The target was inosine-5'-monophosphate dehydrogenase from Picrophilus torridus, possibly just one domain of it: MVLYAEDIMHRDNRVYDPDTDCLTASKIMSDERHGYIIIGKNGKPEGIITEWDLINKVLARNINPEGIKLKDIMSTNLISVSSKTPMDRIADIMAINGIRRLLVIENGKFLGVITSRDILRFFHDYVKDVVDIASKFGIR

The starting design was a 64-residue minibinder: ENRIEAFPIKFEIEKDDDDDDYKVRLVIKINGNIFDITATINDDDENDDDLFAILRLLAFILRQ

Backbone model:
Amino acid sequence: MVLYAEDIMHRDNRVYDPDTDCLTASKIMSDERHGYIIIGKNGKPEGIITEWDLINKVLARNINPEGIKLKDIMSTNLISVSSKTPMDRIADIMAINGIRRLLVIENGKFLGVITSRDILRFFHDYVKDVVDIASKFGIR
Amino acid sequence: ENRIEAFPIKFEIEKDDDDDDYKVRLVIKINGNIFDITATINDDDENDDDLFAILRLLAFILRQ
């Protein structure tokens, strides 16, 4: 069985204005219970910021979050895959690039986000099936 | 030439009810040797190395 990006992704294509201040961003993350937000214009991603970024780059540095914009601290090294990228390739991309999240973009359109937790969840089912088959045929 | 062969024996995911961390255990056979790998997956950077090591193994297993 082959799973593709489109089978795994969270279908949330929201992007937030880069001129948004970090206090507003923290409220969005809290209200939506998401550990990250995607930043960009006209539906096109330009960056990503995480809860950890707000802690490390703003709060821990004693910076007033109302006085700093997302564009000033966001990560712009966005990694994306097409909707037909297989799960093994997605896991490899995450590990090689040291990222926990990547975007699904198809024909220039932002479709959703895949997280490492999604990969682990789907792989759990794969291993369970493999182990069940091996057990049925006495393979160890 | 030596080829690496990896076969998963067990993969467990356990969510701690007291926090949002996931504990992941992978028992894997690599070229006849058994490895028991455990990682805690959370939102900070401290455990990224274990996560990425597991992801590389998963990708390798899936391609075989």
């Amino acid at each position: 069985m082959v799973l593709y990006a489109e089978d795994i992704m969270h279908r949330d294509n929201r992007v937030y204005d880069p001129d948004t201040d970090c206090l507003t961003a923290s409220k969005i993350m809290s209200d939506e219970r998401h550990g990250y937000i995607i930043i960009g214009k006209n539906g096109k991603p330009e960056g990503i910021i995480t809860e950890w970024d707000l802690i490390n780059k703003v709060l821990a540095r004693n910076i007033n979050p109302e006085g700093i914009k997302l564009k000033d601290i966001m990560s712009t090294n966005l990694i994306s895959v097409s909707s037909k990228t297989p799960m093994d390739r997605i896991a490899d991309i995450m590990a090689i690039n040291g990222i926990r999240r990547l975007l699904v973009i198809e024909n220039g359109k932002f479709l959703g986000v895949i997280t490492s937790r999604d990969i682990l969840r789907f792989f759990h089912d794969y291993v369970k099936d493999v182990v069940d088959i091996a057990s049925k045929f006495g393979i160890r | 030439e030596n080829r690496i062969e990896a076969f998963p024996i067990k993969f467990e995911i356990e969510k701690d009810d007291d926090d949002d961390d996931y504990k992941v255990r992978l028992v894997i056979k690599i070229n006849g040797n058994i490895f028991d790998i455990t990682a805690t997956i959370n939102d900070d950077d401290e455990n990224d190395d274990d996560l990425f090591a597991i992801l590389r193994l998963l990708a390798f297993i899936l391609r075989q």

The site centred on two helical stretches of the target, one including Asp88, Ala91, Met94 and Ala95, the other Arg117, Leu120, Phe123, His124 and Val127. Trp52, Arg100 and Arg101 lay along its edge. The binder met this surface with two strands, an acidic loop and a helix. Every structure and binding effect described here came from computation, not measurement.

Each mutant was built on the best design so far, the incumbent, and compared with it. Swapped residues always belong to the binder, and the partners they touch to the target.

The first mutant put isoleucine in place of Leu55, a helix residue that rested against Ala91, Met94 and Ile119. When introduced into this binder, the swap was predicted to impair binding. Isoleucine kept only the Ala91 contact. It has the same atoms as leucine but branches closer to the backbone, and that shape probably could not reach as far into the hydrophobic patch.

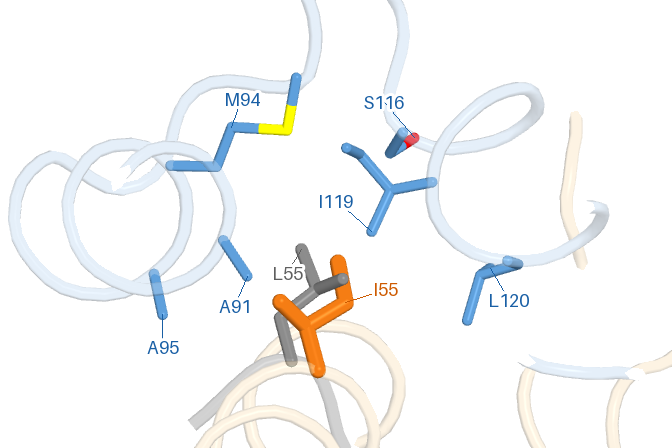
Isoleucine in place of Leu55 near Ala91, Met94 and Ile119, with the old side chain gray, the new one orange and target residues blue. In every panel, a dashed line is a polar contact in that particular model; the discussion ignores those that don't recur across predictions.

Next came glutamine in place of Tyr22, tyrosine in place of Leu55 and phenylalanine in place of Ala59. Tyr22 had leaned on Arg117, Leu55 on its hydrophobic patch and Ala59 on Asp88. The prediction marked the trio as strongly affinity-reducing. No reliable pose emerged. Two new rings may have crowded the helix face, although the glutamine could also have contributed.

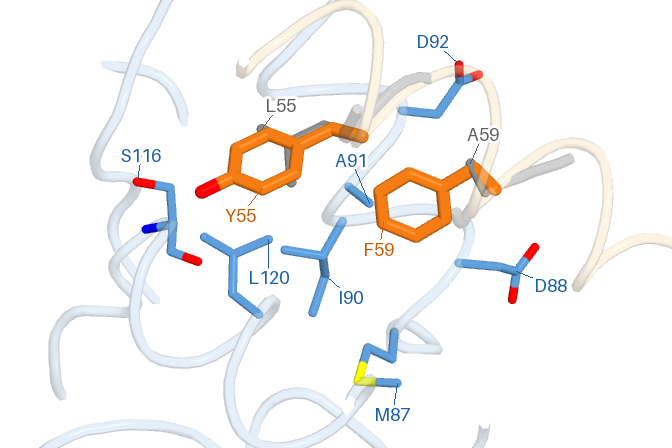
Tyrosine at 55 and phenylalanine at 59, overlaid on the incumbent's pose near Asp88, Ala91 and Leu120.

Another mutant carried tyrosine in place of both Ile9 and Ile41, and aspartate in place of Asn42. Ile9 had grazed Val131, Ile41 had touched Leu120, and Asn42 had made a backbone hydrogen bond with Arg100. For this mutant, predicted affinity declined. Positions 9 and 42 kept their contacts, but Tyr41 lay against Arg117 instead of Leu120, and the binder's Asp48 lost its salt bridge to Arg100. The ring may have unsettled the loop.

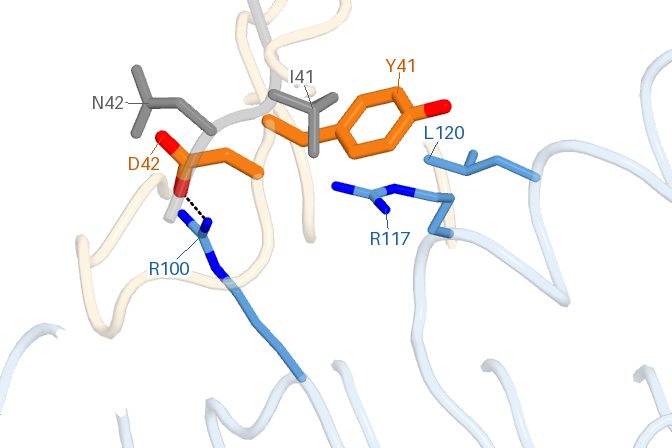
Tyrosine at 41 and aspartate at 42 beside Arg100, Arg117 and Leu120.

Tryptophan in place of Lys10 was combined with valine in place of Ile13 and methionine in place of Ile61. Lys10 had only brushed the target, Ile13 had spanned Leu120, Arg121 and His124, and Ile61 had touched Phe123. Together, the swaps impaired modelled binding. Val13 reached only His124, Met61 shifted to Val127, and Trp10 stayed peripheral. The shorter side chain at 13 was a plausible cause, though it was not tested alone.

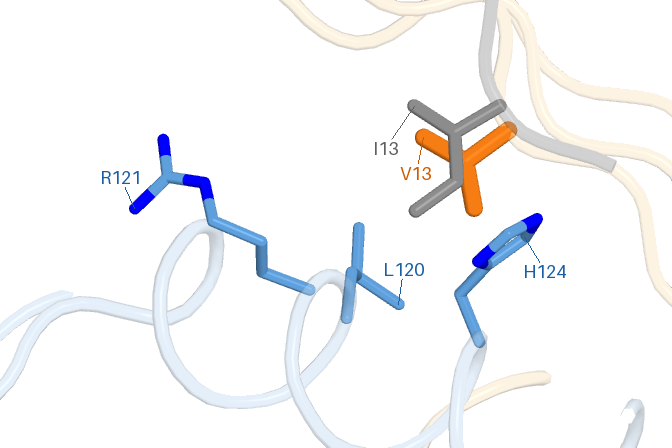
Valine in place of Ile13 near Leu120, Arg121 and His124.

The following mutant had threonine in place of Pro8, tryptophan in place of Asp43 and asparagine in place of Ala59. Pro8 had touched Val127 and Ala59 had touched Asp88, while Asp43 had paired with Arg117 despite sitting near the target's like-charged Glu51. The set was computed to be severely affinity-reducing, and the binder could not be placed with confidence. Exchanging an acid for a bulky ring among arginines was one possible reason.

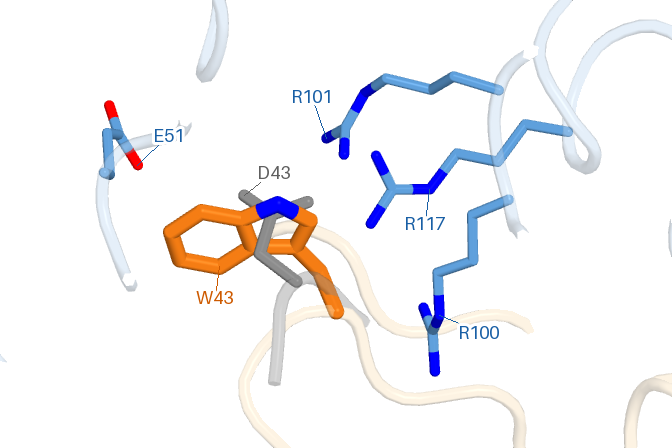
Tryptophan in place of Asp43 near Glu51, Arg100, Arg101 and Arg117.

Tyrosine in place of Phe7 came with lysine in place of Glu12 and glutamine in place of Leu51. Phe7 had rested on Val130, Glu12 had skimmed His124, and Leu51 had lain against Arg100 and Ser116. Predicted affinity fell steeply. With no trustworthy pose, the cause stayed uncertain, but a polar amide may have been a poor substitute for leucine's packing.

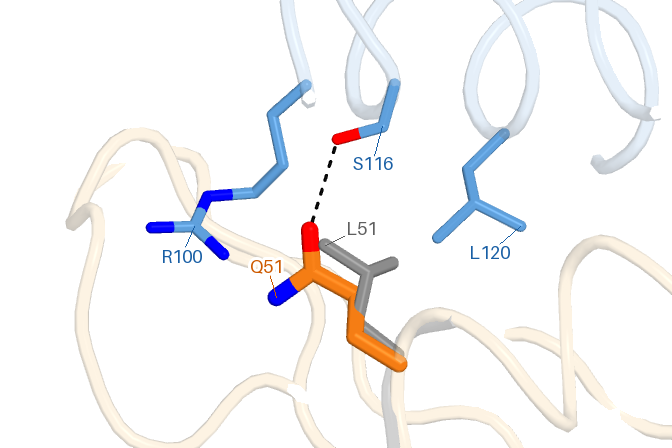
Glutamine in place of Leu51 near Arg100, Ser116 and Leu120.

Glycine in place of Phe11 was then tried with tyrosine in place of Lys29 and glutamate in place of Asp44. Phe11 had nestled among Leu120, Phe123, His124 and Val127, and Lys29 had no stable partner. Asp44 had touched the target's Trp52 and made a backbone hydrogen bond with Arg100. These swaps greatly impaired predicted binding. Gly11 offered only a backbone hydrogen bond with His124, Tyr29 found no lasting contact, and Glu44 sat near the target's Glu51. Both the missing ring and the charge repulsion probably hurt.

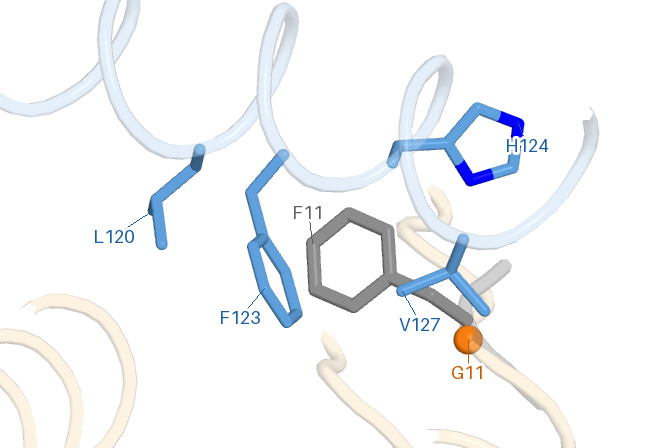
Glycine in place of Phe11 near Leu120, Phe123, His124 and Val127.

The next mutant put leucine in place of both Asp48 and Arg56. Asp48 had formed a salt bridge with Arg100, and Arg56 had rested on Ala95. The pair was predicted to be affinity-enhancing, and this mutant became the incumbent. Leu48 still lay against Arg100, while Leu56 touched Asp92 as well as Ala95. The binder's Asp19 and Asp20 gained salt bridges to Arg117 and Arg100, respectively. Compact nonpolar packing and rearranged charge pairs may have outweighed the lost bridge, but neither leucine could be credited alone.

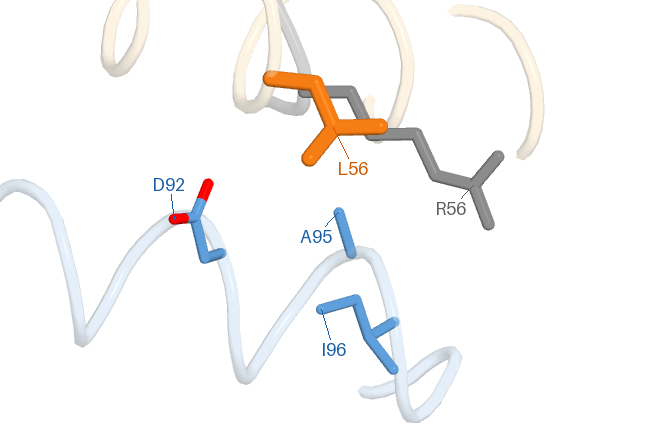
Leucine in place of Arg56 near Asp92, Ala95 and Ile96.

Onto this design went glutamate in place of Asp21, phenylalanine in place of Tyr22 and isoleucine in place of Leu55. Asp21 had no persistent contact. Tyr22 now hydrogen-bonded to Ser116 and lay against Arg117 and Leu120, and Leu55 had added Leu120 to its partners. Modelled affinity dropped sharply, and the pose was unresolved. Isoleucine was a suspect, given its earlier showing, as was the missing tyrosine hydroxyl.

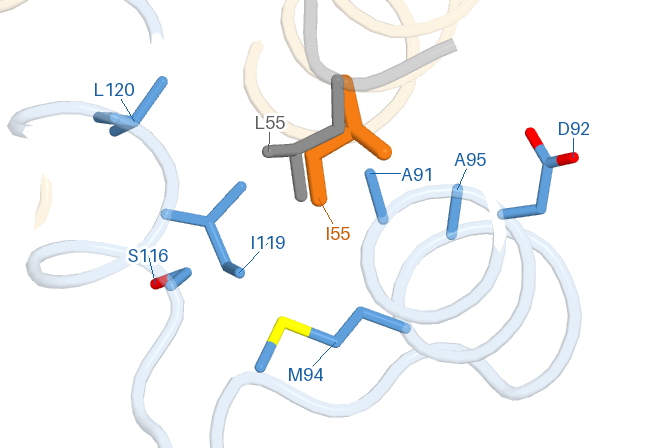
Isoleucine in place of Leu55, overlaid on the incumbent's pose near Ala91, Met94, Ile119 and Leu120.

Isoleucine in place of Leu55 was then tested alone on the same incumbent, where leucine touched Ala91, Met94, Ile119 and Leu120. The swap was predicted to impair binding severely. Again only the Ala91 contact survived, and the salt bridges from the binder's Asp19 and Asp20 disappeared. This swap could therefore account for the previous result by itself, which suggested that shape mattered here as well as hydrophobicity.

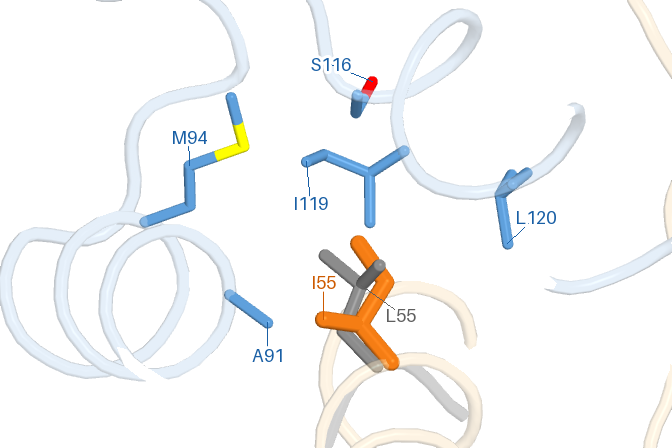
Isoleucine in place of Leu55 among Ala91, Met94, Ser116, Ile119 and Leu120.

Valine in place of Phe52 was paired with lysine in place of Ala59. The binder's Phe52 had covered Met94, Ala95, Gly98 and Ile99, while Ala59 sat against Asp88. The calculation classed the pair as strongly affinity-reducing and gave no dependable pose. Valine was probably too small to cover that surface, and lysine, despite its complementary charge, may have lacked room.

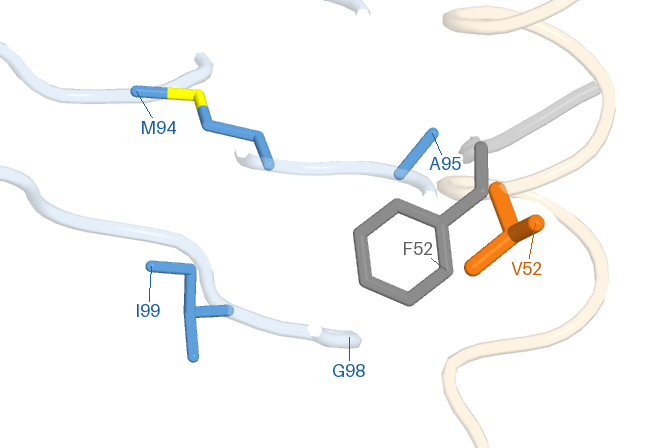
Valine in place of Phe52 near Met94, Ala95, Gly98 and Ile99.

A single swap followed, aspartate in place of Ile41, a loop residue that in this incumbent rested on Arg100. Predicted affinity improved, and the mutant took over as incumbent. Asp41 formed a salt bridge with Arg100, hydrogen bonds with Ser116 and the backbone of Arg117, and backbone hydrogen bonds with both arginines, while also touching Leu120. The binder's Asp19 and Asp20 gave up their salt bridges. A short carboxylate apparently suited this positive, donor-rich spot better than either isoleucine or tyrosine.

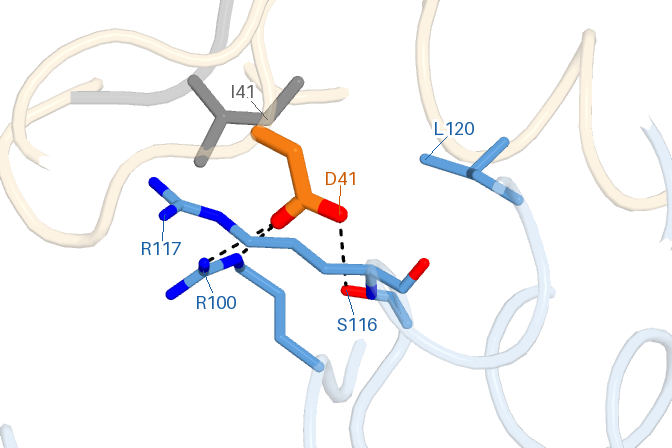
Aspartate in place of Ile41 among Arg100, Ser116, Arg117 and Leu120.

Then came glycine in place of Asp20, phenylalanine in place of Tyr22 and valine in place of Ile61. Asp20 and Ile61 had only grazed Arg117 and Tyr126, respectively, whereas Tyr22 lay against Arg117 and Leu120. In this binder, the swaps improved computed binding, and all three were carried forward. Gly20 made a backbone hydrogen bond with Arg117, Phe22 extended its contacts to Arg121, and Val61 remained marginal. The binder's Asp16 also paired with Arg121. Glycine's flexibility may have helped the strands settle against the arginines, though the credit could not be divided.

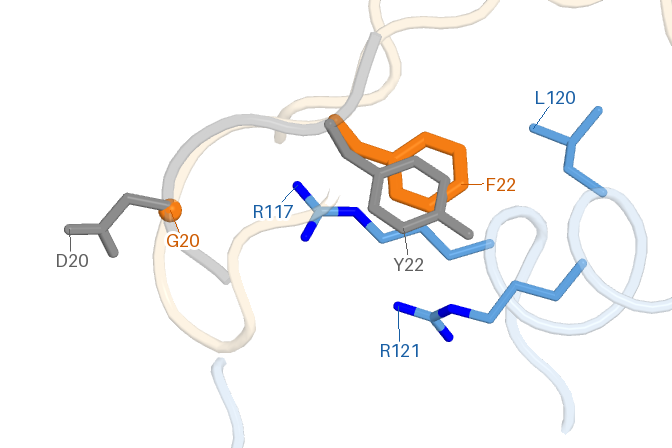
Phenylalanine at 22 and glycine at 20 near Arg117, Leu120 and Arg121.

The next mutant held tyrosine in place of Phe11, serine in place of Asp43 and phenylalanine in place of Leu56. Phe11 had occupied its patch around Phe123, and Leu56 had touched Asp92 and Ala95. Asp43 by now lay against the target's Thr50 and Trp52 and formed salt bridges with Arg100 and Arg101. The combination was predicted to be strongly affinity-reducing. Tyr11 traded packing against Leu120 for a hydrogen bond to its backbone, while Ser43 and Phe56 made only glancing contacts. Lost charge pairing and looser packing probably both contributed.

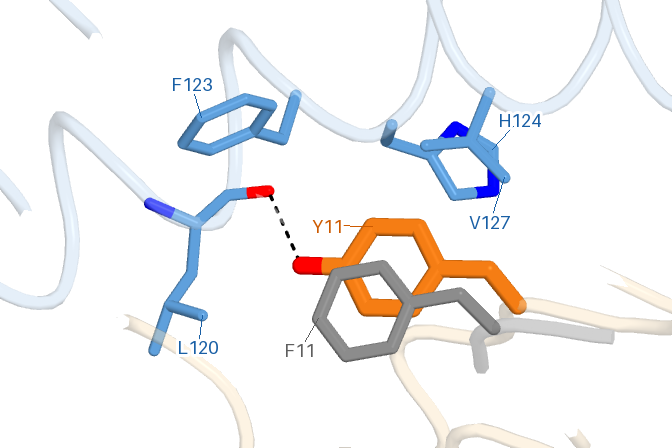
Tyrosine in place of Phe11 near Leu120, Phe123, His124 and Val127.

Glutamine in place of Ile13 was joined by aspartate in place of Phe22 and asparagine in place of Phe52. Ile13 had touched Arg121 and His124, Phe22 had lain across Arg117, Leu120 and Arg121, and Phe52 had covered the surface around Gly98. Predicted affinity declined steeply, and no convincing arrangement was found. Turning three nonpolar side chains polar at once probably removed too much packing.

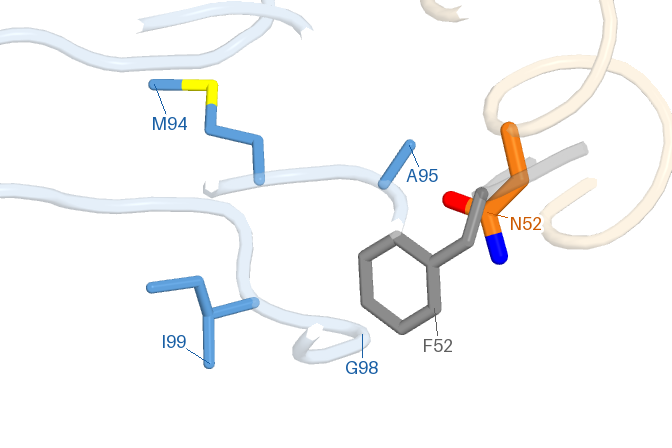
Asparagine in place of Phe52 near Met94, Ala95, Gly98 and Ile99.

Tryptophan in place of Phe22 was tried alone, at the ring that met Arg117, Leu120 and Arg121. The swap impaired modelled binding. Tryptophan kept the same partners, so its own contacts did not explain the result. However, the binder's Ile13 and Asp16 both lost hold of Arg121, hinting that the larger ring displaced its neighbours.

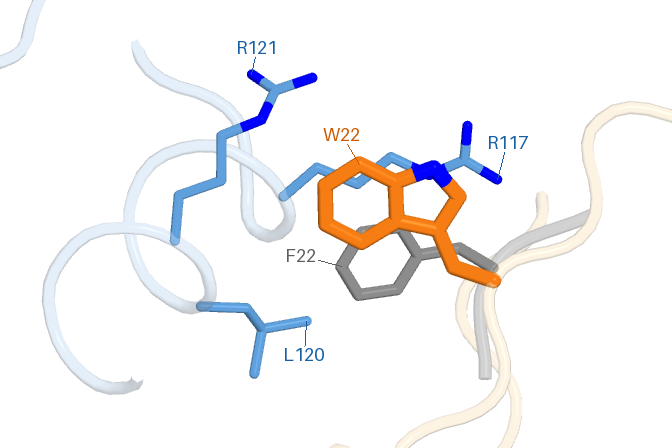
Tryptophan in place of Phe22 beside Arg117, Leu120 and Arg121.

Serine in place of Glu12 came with threonine in place of Phe52. Glu12 had merely brushed His124, while Phe52 had spanned Met94, Ala95, Gly98 and Ile99. The prediction rated the pair as heavily affinity-reducing. Ser12 stayed at the margin, but Thr52 reached only Ala95. As with valine and asparagine, a small side chain seemed unable to replace the ring's broad face.

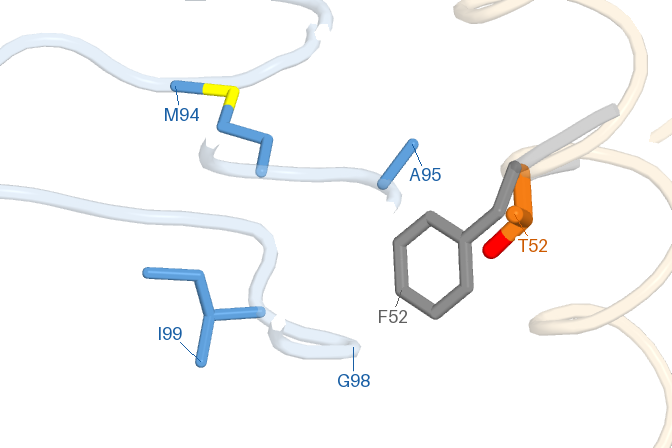
Threonine in place of Phe52 near Met94, Ala95, Gly98 and Ile99.

Valine in place of Ile9 was combined with proline in place of Asp43. Ile9 had skimmed Val131 and Arg140, whereas Asp43 had paired with Arg100 and Arg101 beside the target's Thr50 and Trp52. Computed affinity fell sharply, and the binder's position became uncertain. Proline was the likelier cause, since it removes the charge and constrains the loop. The tryptophan and serine mutants at 43 had also lacked that charge.

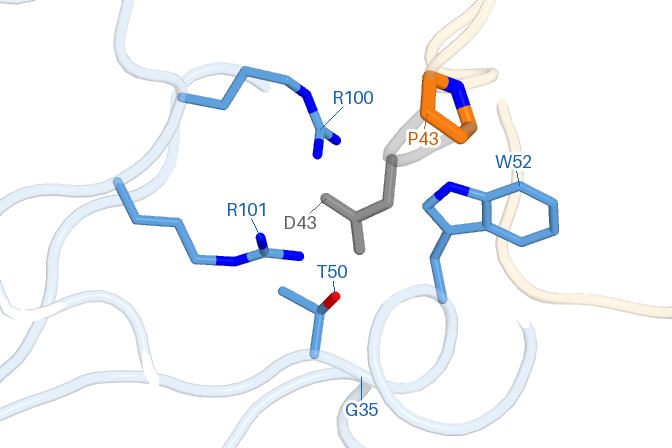
Proline in place of Asp43, overlaid on the incumbent's pose near Trp52, Arg100 and Arg101.

The best design overall carried Gly20, Phe22, Asp41, Leu48, Leu56 and Val61. It was predicted to bind far better than the starting design, with a confidently modelled interface.

Its sequence was: ENRIEAFPIKFEIEKDDDDGDFKVRLVIKINGNIFDITATDNDDDENLDDLFAILLLLAFVLRQ

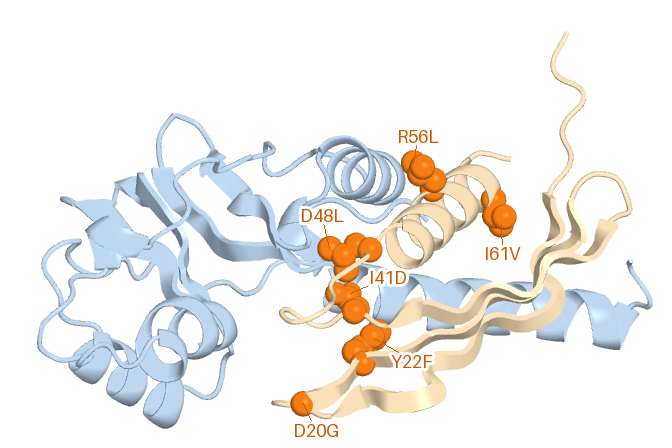
The whole final complex, with the target pale blue, the binder pale orange and side chains that differ from the start as orange spheres.

On the target's nonpolar surfaces, the predictions favored closely fitting hydrophobic side chains. They preferred leucine at binder position 55 against Ala91, Ile119 and Leu120, and phenylalanine at 52 over Met94, Ala95, Gly98 and Ile99. Phenylalanine also suited 11, against Phe123 and Val127, and 22, against Arg117, Leu120 and Arg121. Isoleucine at 13, leucine at 56 and a small alanine at 59 supported this packing. Beside the target's Arg100, Arg101 and Ser116, the predictions favored aspartates at 41 and 43, although nearby position 48 accepted leucine.

The clearest choices to avoid were isoleucine at 55 and tryptophan at 22, each predicted to weaken binding on its own. Combined swaps also argued, less directly, against small or polar residues at 52, removing the ring at 11, enlarging 59 and losing the negative charge at 43.